# Editing a nanobody against a Mov34/MPN/PAD-1 family protein

The starting design is a nanobody that meets its target, a Mov34/MPN/PAD-1 family protein from Actinomycetota, with all three CDR loops and part of its framework. All structures and binding outcomes here are computer predictions, not measurements.

Target sequence: MVISAAVRGAIAAHARAELPNEACGLLLLEGDVAVEYVPAENASPSPFYFELRLDPVVWAEIGDRDVEQAVVHSHVSSAPRPSRTDVERIGLWRDQPYLVYSVRLDELAAWQIGDTGVVSIPLTRDTHNV

Starting design: EVQLLESGGGEVQPGGSLRLSCAASGFTISDYLMSWYRQAPGKQREWVSHIYASGSTEYAESVKGRFTISRDNAKNTLYLQMSSLRAEDTAVYYCARLLGTLTRRSVVWGQGTLVTVKP

This is the structural model for those sequences.
């Protein structure tokens, strides 16, 4: 997965703005390239169920684009990796890119959680303009 | 193949009621964020209601207290119960799946069903 410094920076900025709470949002993908981060609100009463809330106008705009989506969430202090509980309760996000940003460590990691376990997805910085 | 098929539209008098249905195939609706949108002639698409995988619901201010979103997981069908209908409710109503899992697609739309509120 390819991610620019600008898109990574948007994730980090949102995660810091939401402290002391965890942040979540959508990463919009064109193929293997992360083209945009859309900040969201986690409306779930449980940390084990992601109920992303976006402005319904934003949902319709995303639906009119030829993009795919992946979920990003943040950890305040822990490493940027899924917990055993997260793996057990992944549900809908199984076999999709699952991104975790650690605020304390300033680290972003991508994962795929499937039947065979948790696999790291390499994140490549977009160096085209650097 | 993922498909959404709306039905139950028609003509109704002001103050009347209709129940819209959206039959889903190719996925399990209880696993997704499901939604109703509407579009009146010459206007932009407008959000009506959400139902989350958890069963939590949200409504646009213009329909609160008049419309109820629900689902029947055994029939894999989404519903919109509309009551106290008004002329401004006249639109094509669309069912949507907003959050994808296996296909990475963000939104799937149905074909729409027409609701006409006549004087």
């Amino acid at each position: 997965m390819v991610i620019s410094a600008a898109v990574r920076g948007a994730i980090a900025a949102h995660a810091r703005a939401e402290l002391p709470n965890e942040a979540c949002g959508l990463l919009l993908l064109e193929g293997d390239v992360a083209v945009e981060y859309v900040p969201a609100e986690n409306a779930s009463p449980s940390p084990f169920y992601f109920e992303l809330r976006l402005d319904p106008v934003v949902w319709a705009e995303i639906g009119d684009r030829d993009v795919e989506q992946a979920v990003v969430h943040s950890h305040v202090s822990s490493a940027p990796r899924p917990s055993r509980t997260d793996v057990e309760r992944i549900g809908l996000w199984r076999d999709q890119p699952y991104l975790v940003y650690s605020v304390r460590l300033d680290e972003l990691a991508a994962w795929q959680i499937g039947d065979t376990g948790v696999v790291s997805i390499p994140l490549t910085r977009d160096t085209h303009n650097v | 193949e993922v498909q959404l098929l709306e039905s139950g539209g028609g003509e109704v008098q002001p103050g009347g009621s209709l129940r819209l249905s959206c039959a889903a195939s190719g996925f399990t609706i209880s696993d997704y964020l499901m939604s109703w949108y509407r579009q009146a002639p010459g206007k932009q698409r407008e959000w009506v209601s959400h139902i989350y995988a958890s069963g939590s619901t949200e409504y646009a201010e213009s329909v609160k207290g008049r419309f109820t979103i629900s689902r029947d997981n055994a029939k894999n069908t989404l519903y919109l119960q509309m009551s106290s209908l008004r002329a401004e409710d006249t639109a094509v109503y669309y069912c949507a799946r907003l959050l994808g899992t296996l296909t990475r697609r963000s939104v799937v739309w149905g074909q729409g069903t027409l609701v006409t509120v006549k004087p």

Numbering runs sequentially along each chain, without an antibody scheme. The binder's L33, L98 and L99 gather around target W59, while its framework residues Y37 and W47 meet target P56. Salt bridges join binder R45 to target D64 and binder E58 to target R53. The CDR3 backbone hydrogen-bonds to target Q69 and Q96.

Each candidate is made from the reference, the best design so far, and compared with it. Edits carry forward only when the candidate improves on the reference.

## Y52F, G100I and L102A

Q: What follows from Y52F in CDR2 with G100I and L102A in CDR3?

A: The edits are predicted to destabilize the complex. Y52, which rests on target E51, loses its hydroxyl, and L102, at the edge of target Q96, shrinks. G100 bonds to Q96 through its backbone, which a branched side chain may constrain. No reliable pose emerges to separate these effects.

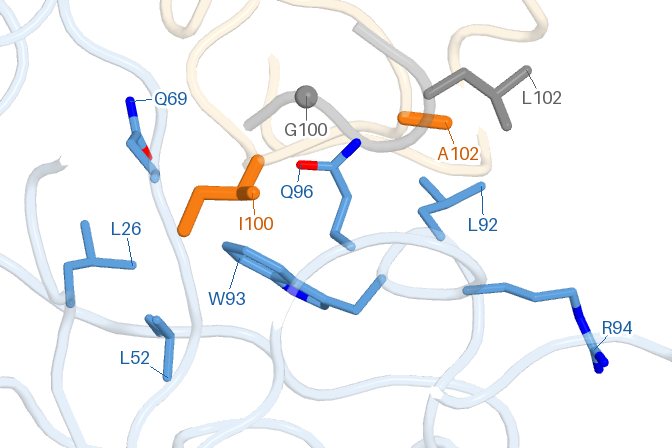
G100I and L102A near target L92, W93 and Q96, with old side chains gray, new ones orange and target residues blue. Dashes in these pictures mark polar contacts in a single prediction; a bond that most other predictions lack is treated as absent in the text.

## L98F, L99G and R105K

Q: How does CDR3 respond to L98F, L99G and R105K?

A: This candidate is predicted to destabilize the complex, and its placement is uncertain. Both leucines lie against target W59, with L99 also reaching W93, while R105 only grazes target E68. Glycine may leave a hydrophobic gap, but no edit is isolated.

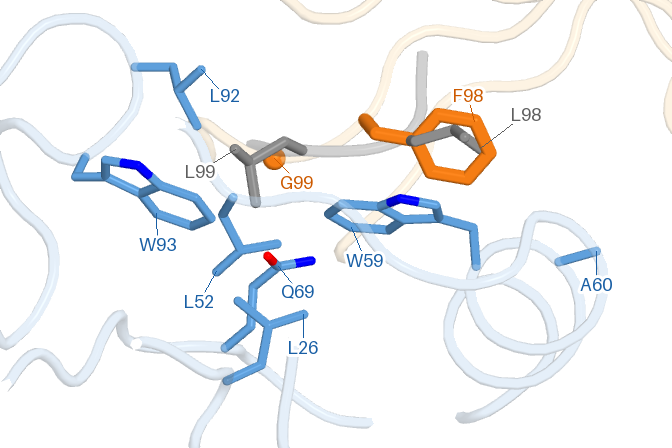
L99G and L98F beside target W59, A60 and W93.

## L33I

Q: What does L33I do in CDR1?

A: Predicted stability is essentially unchanged. Isoleucine covers target W59 as leucine does, suggesting that either branching pattern fits, although binder L98 loses its backbone bond to target Q69.

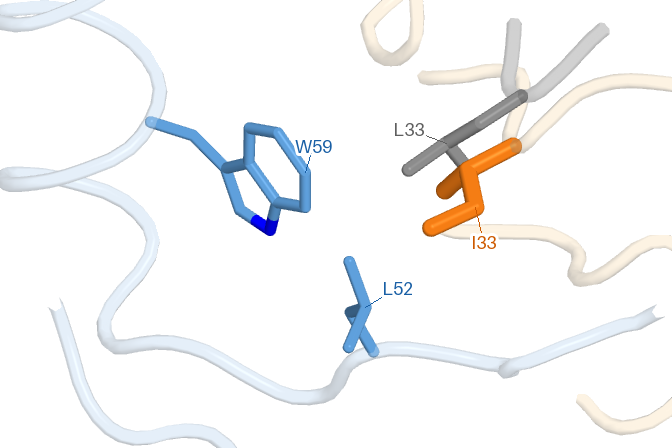
L33I beside target L52 and W59.

## E58W

Q: What is the effect of E58W in CDR2?

A: Tryptophan is predicted to destabilize the complex. Its position is unresolved, but a bulky neutral ring cannot reproduce glutamate's salt bridge to target R53, a plausible reason for the loss.

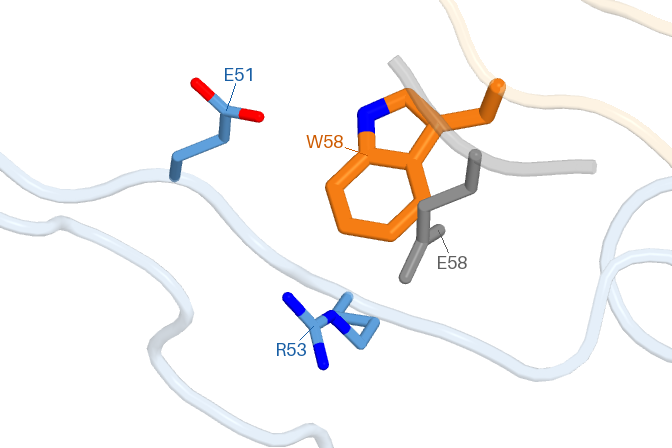
E58W near target E51 and R53.

## S106Y and V107H

Q: How do S106Y and V107H fare in CDR3?

A: Together they are predicted to destabilize the complex. In the reference, S106 bonds through its backbone to target Q69, and V107 lies against target G63. Two rings may crowd this close approach, though there is no dependable pose to confirm it.

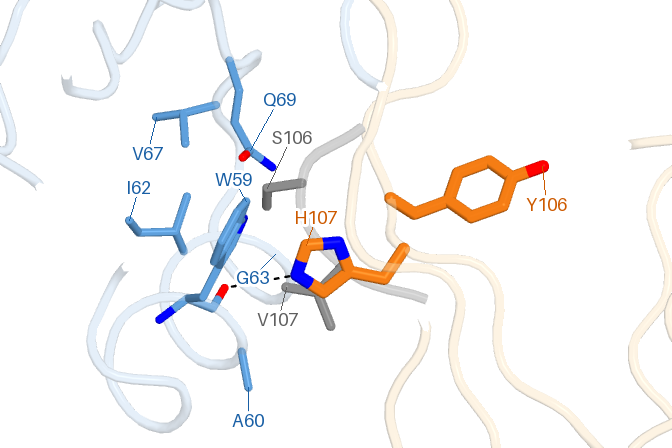
V107H and S106Y near target G63, V67 and Q69.

## Y52N

Q: What happens with Y52N in CDR2?

A: The edit is predicted to destabilize the complex, leaving the binder's position unclear. Tyrosine lays a broad ring against target E51, and the small, polar asparagine probably cannot supply that surface.

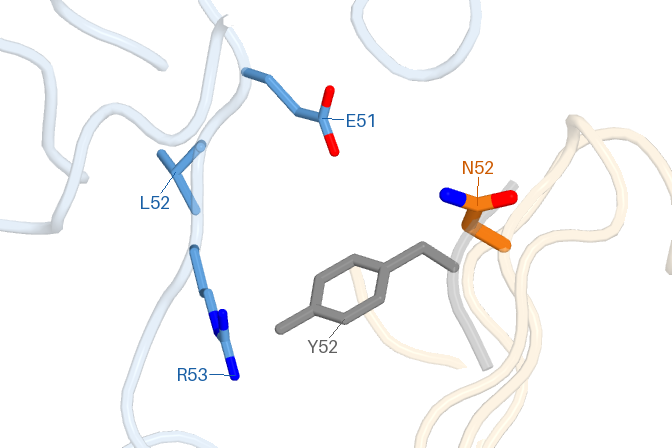
Y52N beside target E51, L52 and R53.

## L33V, S54N and L99H

Q: What comes of L33V, S54N and L99H, one in each CDR?

A: The complex is predicted to be about as stable as before. Valine still meets target W59, but N54 gives up serine's hydrogen bond to target E51, and H99 leaves target W59 and W93. Some CDR3 contacts with target Q69 also go. New packing by binder Y37, Y52 and R104 may compensate.

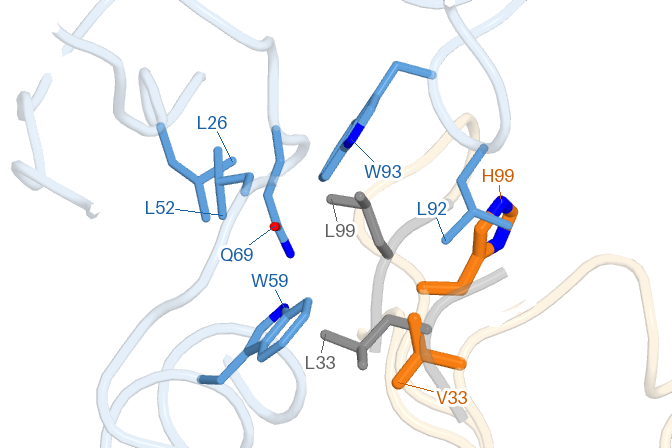
L99H and L33V near target W59, L92 and W93.

## E58D and L99P

Q: How does the design take E58D in CDR2 and L99P in CDR3?

A: The pair is predicted to destabilize the complex. Aspartate keeps the charge but may fall short of target R53. Proline restricts the backbone where leucine lies on target W59 and W93. Without a trustworthy pose, either could be responsible.

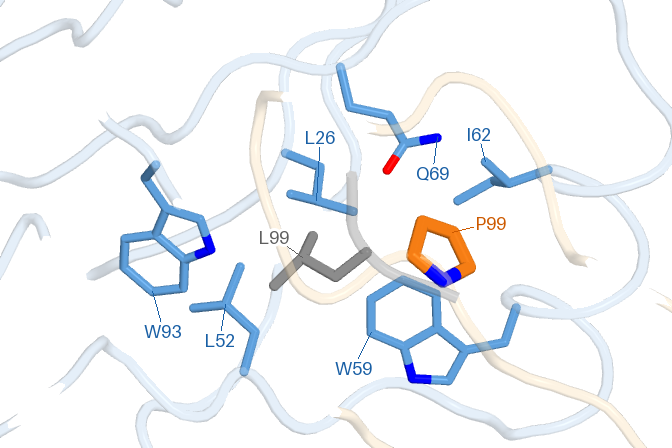
L99P near target W59, Q69 and W93.

## S54N and L102Y

Q: What do S54N in CDR2 and L102Y in CDR3 change?

A: They leave predicted stability about level. Tyrosine, like leucine, merely brushes target Q96. Target E51 loses its hydrogen bond from binder position 54 and its packing with binder Y52, while binder Y37 settles against target P56. That hydrogen bond appears dispensable.

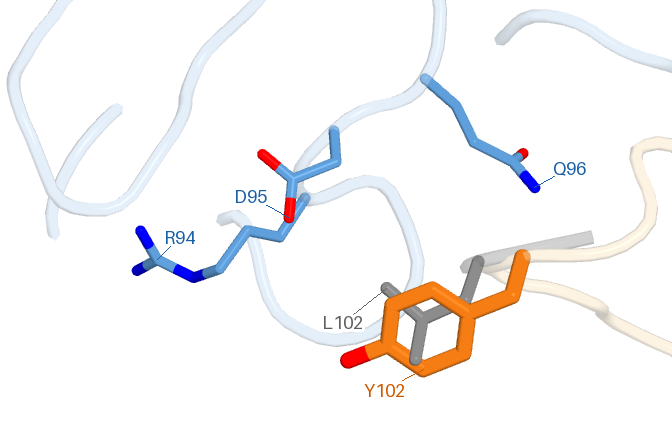
L102Y near target R94, D95 and Q96.

## L33I, L98N and T101L

Q: What results from L33I in CDR1 with L98N and T101L in CDR3?

A: The combination is predicted to destabilize the complex and yields no clear pose. L33I alone is neutral, which points toward the other edits. Asparagine puts a polar amide where leucine covers target W59, and L101 adds bulk where threonine only skims target Q96.

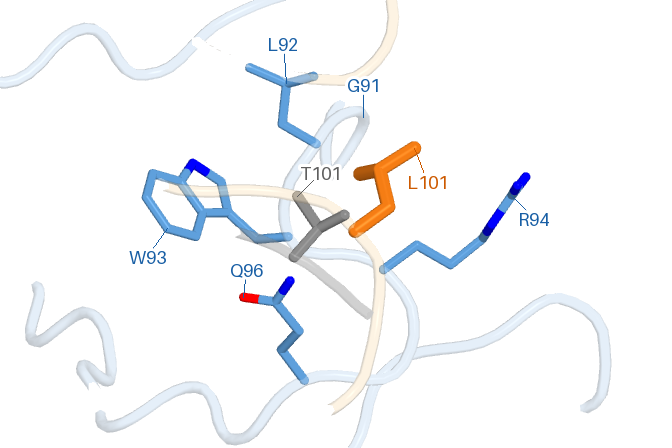
T101L near target L92, R94 and Q96.

## S56L and L98E

Q: Where do S56L in CDR2 and L98E in CDR3 lead?

A: They are predicted to destabilize the complex severely. S56 hardly reaches target E51, whereas L98 sits against target W59. Burying a charge beside that ring is the likelier cost, though the edits come together and their geometry is uncertain.

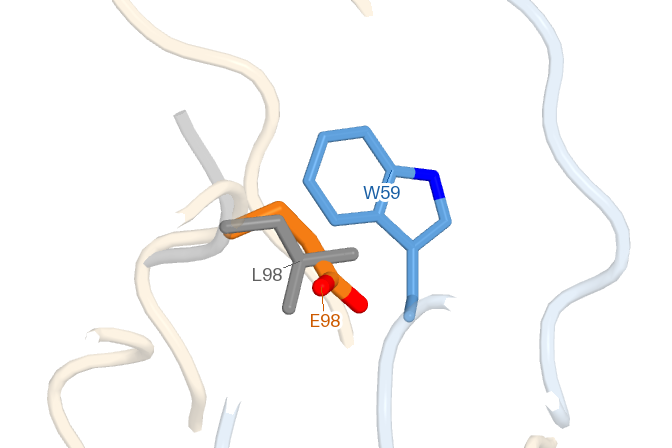
L98E beside target W59, with the candidate laid onto the reference pose.

## Y52N and L98S

Q: What happens when Y52N in CDR2 accompanies L98S in CDR3?

A: A large destabilization is predicted, with no settled pose. Small polar groups replace the side chains lying on target E51 and W59. Y52N alone costs less, suggesting that serine at 98 adds to the damage.

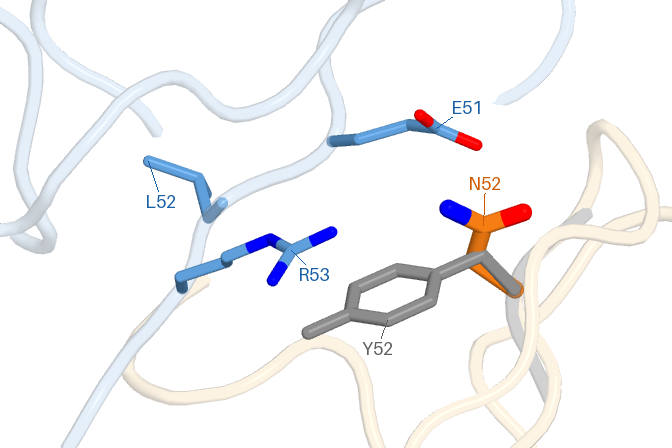
Y52N near target E51 and R53, with the candidate laid onto the reference pose.

## L98F

Q: What does L98F do by itself in CDR3?

A: It is predicted to stabilize the complex, and this candidate becomes the reference. Phenylalanine keeps the contact with target W59 and extends to A60, although the backbone bond to target Q69 disappears. A larger hydrophobic face seems to suit this helix. Elsewhere, binder R104 gains packing on target D66, and binder R105 pairs backbones with target R65. The earlier loss with L98F therefore seems to depend on its companion edits.

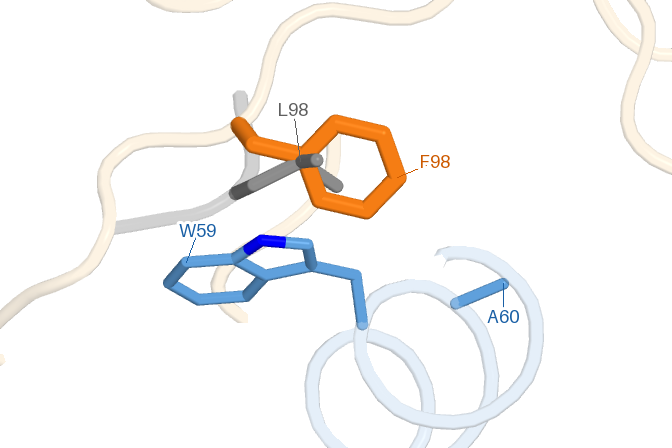
L98F beside target W59 and A60.

## G100W and R105Y

Q: How do G100W and R105Y play out in CDR3?

A: These edits are predicted to destabilize the complex sharply. G100 has no stable target contact in this reference, but tryptophan may not fit the loop's shape. Tyrosine removes a positive charge and may disturb R105's backbone bond to target R65. The candidate cannot be placed reliably, so both reasons are tentative.

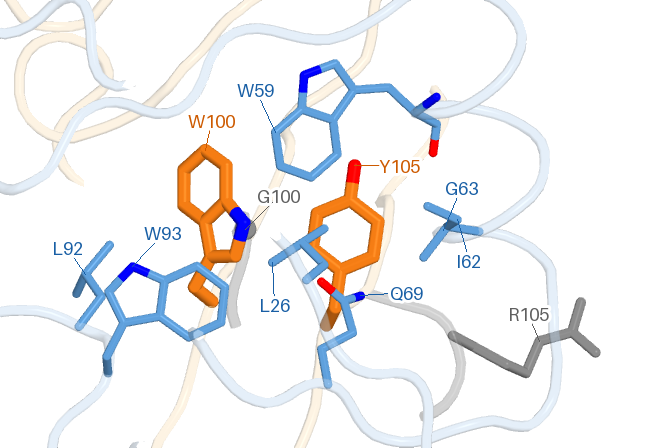
R105Y and G100W near target W59, G63 and W93, with the candidate laid onto the reference pose.

## A53P, L102N and V107A

Q: What follows from A53P in CDR2 with L102N and V107A in CDR3?

A: The trio is predicted to stabilize the complex, and all three join L98F in the reference. N102 keeps leucine's contacts with target Q96 and adds a hydrogen bond through its amide. P53 stays against target Y49. A107 loses valine's packing on target D64 but keeps the backbone bond to G63, while binder R105 gains a bond to the D64 backbone. The added hydrogen bonds may explain the gain, though no edit can be credited alone.

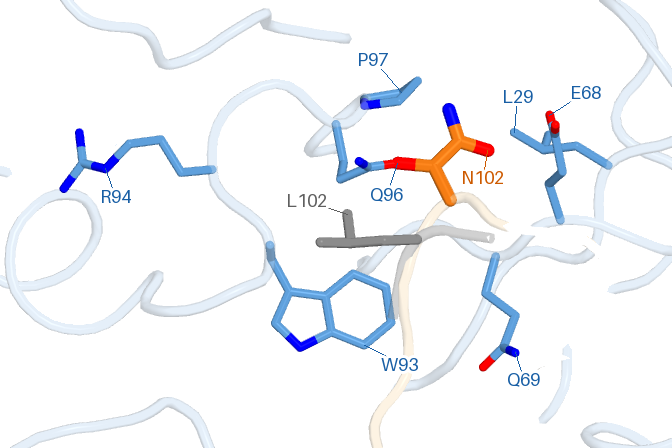
L102N near target R94, Q96 and P97.

## R104S and S106P

Q: What is the effect of R104S and S106P in CDR3?

A: They are predicted to destabilize the complex greatly, and the binder shifts. Serine loses arginine's salt bridge to target D66 and its packing on D66 and E68. Proline touches target V67 and E68 but forfeits S106's hydrogen bonds to target G63 and Q69, consistent with its lack of both a backbone NH and a hydroxyl.

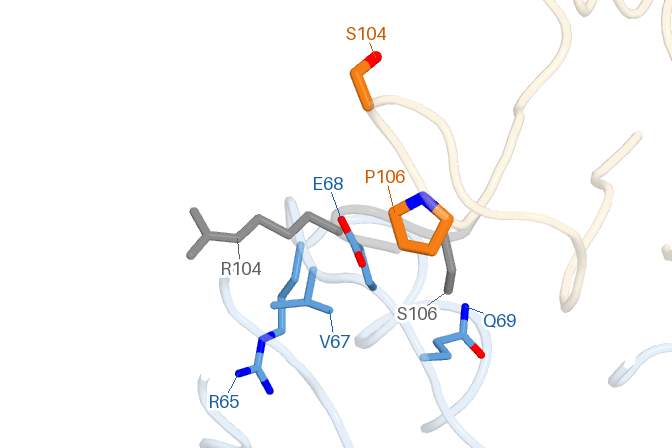
R104S and S106P near target V67, E68 and Q69, with the old binder laid onto the new pose.

## L99G and T101G

Q: How does CDR3 respond to L99G and T101G?

A: The two glycines are predicted to stabilize the complex and enter the reference. L99 by now only grazes target L92 and W93, so little packing is sacrificed. Binder Y52 moves from target E51 to R53, and binder P53 gains target L92. Yet position 101 loses its backbone bond to target Q69, and binder S54 its bonds to E51. The contacts do not clearly explain the gain; a more flexible loop may relieve strain.

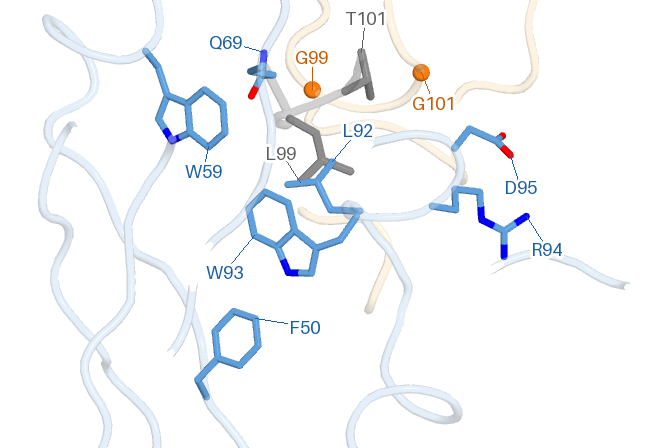
T101G and L99G near target W59, Q69, L92 and R94.

## L33M

Q: What does L33M do in CDR1?

A: Methionine is predicted to destabilize the complex strongly, so the reference keeps leucine. Leucine spans target W59 and L92, while methionine meets only W59. Binder R104 also loses its salt bridge to target D66, and binder W109 its hydrogen bond to target D64. Since isoleucine and valine are tolerated in the starting design, a compact branched shape may matter here.

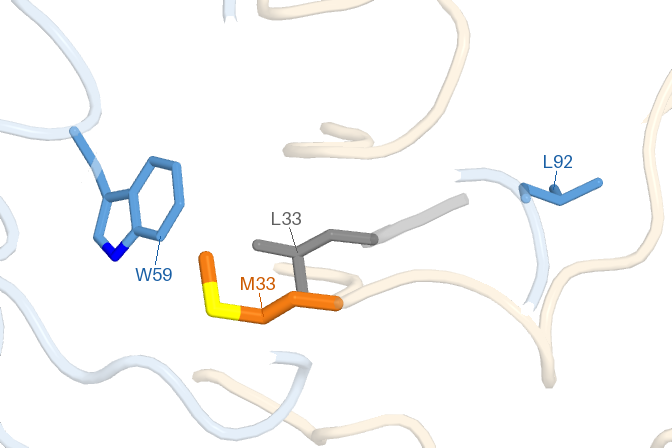
L33M beside target W59 and L92.

## The final design

The best design carries A53P, L98F, L99G, T101G, L102N and V107A. It is predicted to form a far more stable complex than the starting design, with a confidently modelled interface.

Final sequence: EVQLLESGGGEVQPGGSLRLSCAASGFTISDYLMSWYRQAPGKQREWVSHIYPSGSTEYAESVKGRFTISRDNAKNTLYLQMSSLRAEDTAVYYCARFGGGNTRRSAVWGQGTLVTVKP

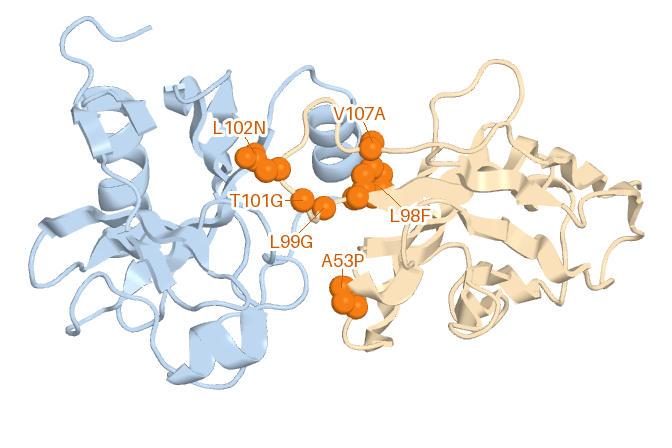
The whole final complex, with the target pale blue, the binder pale orange and side chains that differ from the start as orange spheres.

## What this target wants from a binder

The predictions favor hydrophobic cover for target W59: phenylalanine at binder position 98, which also reaches target A60, and a compact branched residue at 33. Binder Y37, W47, H50 and W109 extend that cover over target P56 and A60.

Around this patch they favor complementary charges, with binder R45 facing target D64, binder E58 facing target R53, and binder R104 facing target D66 and E68. In CDR2, tyrosine at 52 and proline at 53 provide packing.

CDR3 fares best when positions 105 to 107 can pair backbones with target R65 and G63, with small side chains at 106 and 107. Asparagine at 102 and glycines at 99 and 101 are favored as parts of combinations, and their value may depend on the surrounding loop.

Single edits argue against methionine at 33, asparagine at 52 and tryptophan at 58. Combined edits also caution against polar or charged residues at 98, bulk at 100, proline at 99 or 106, rings at 105 to 107, and removing the arginine at 104.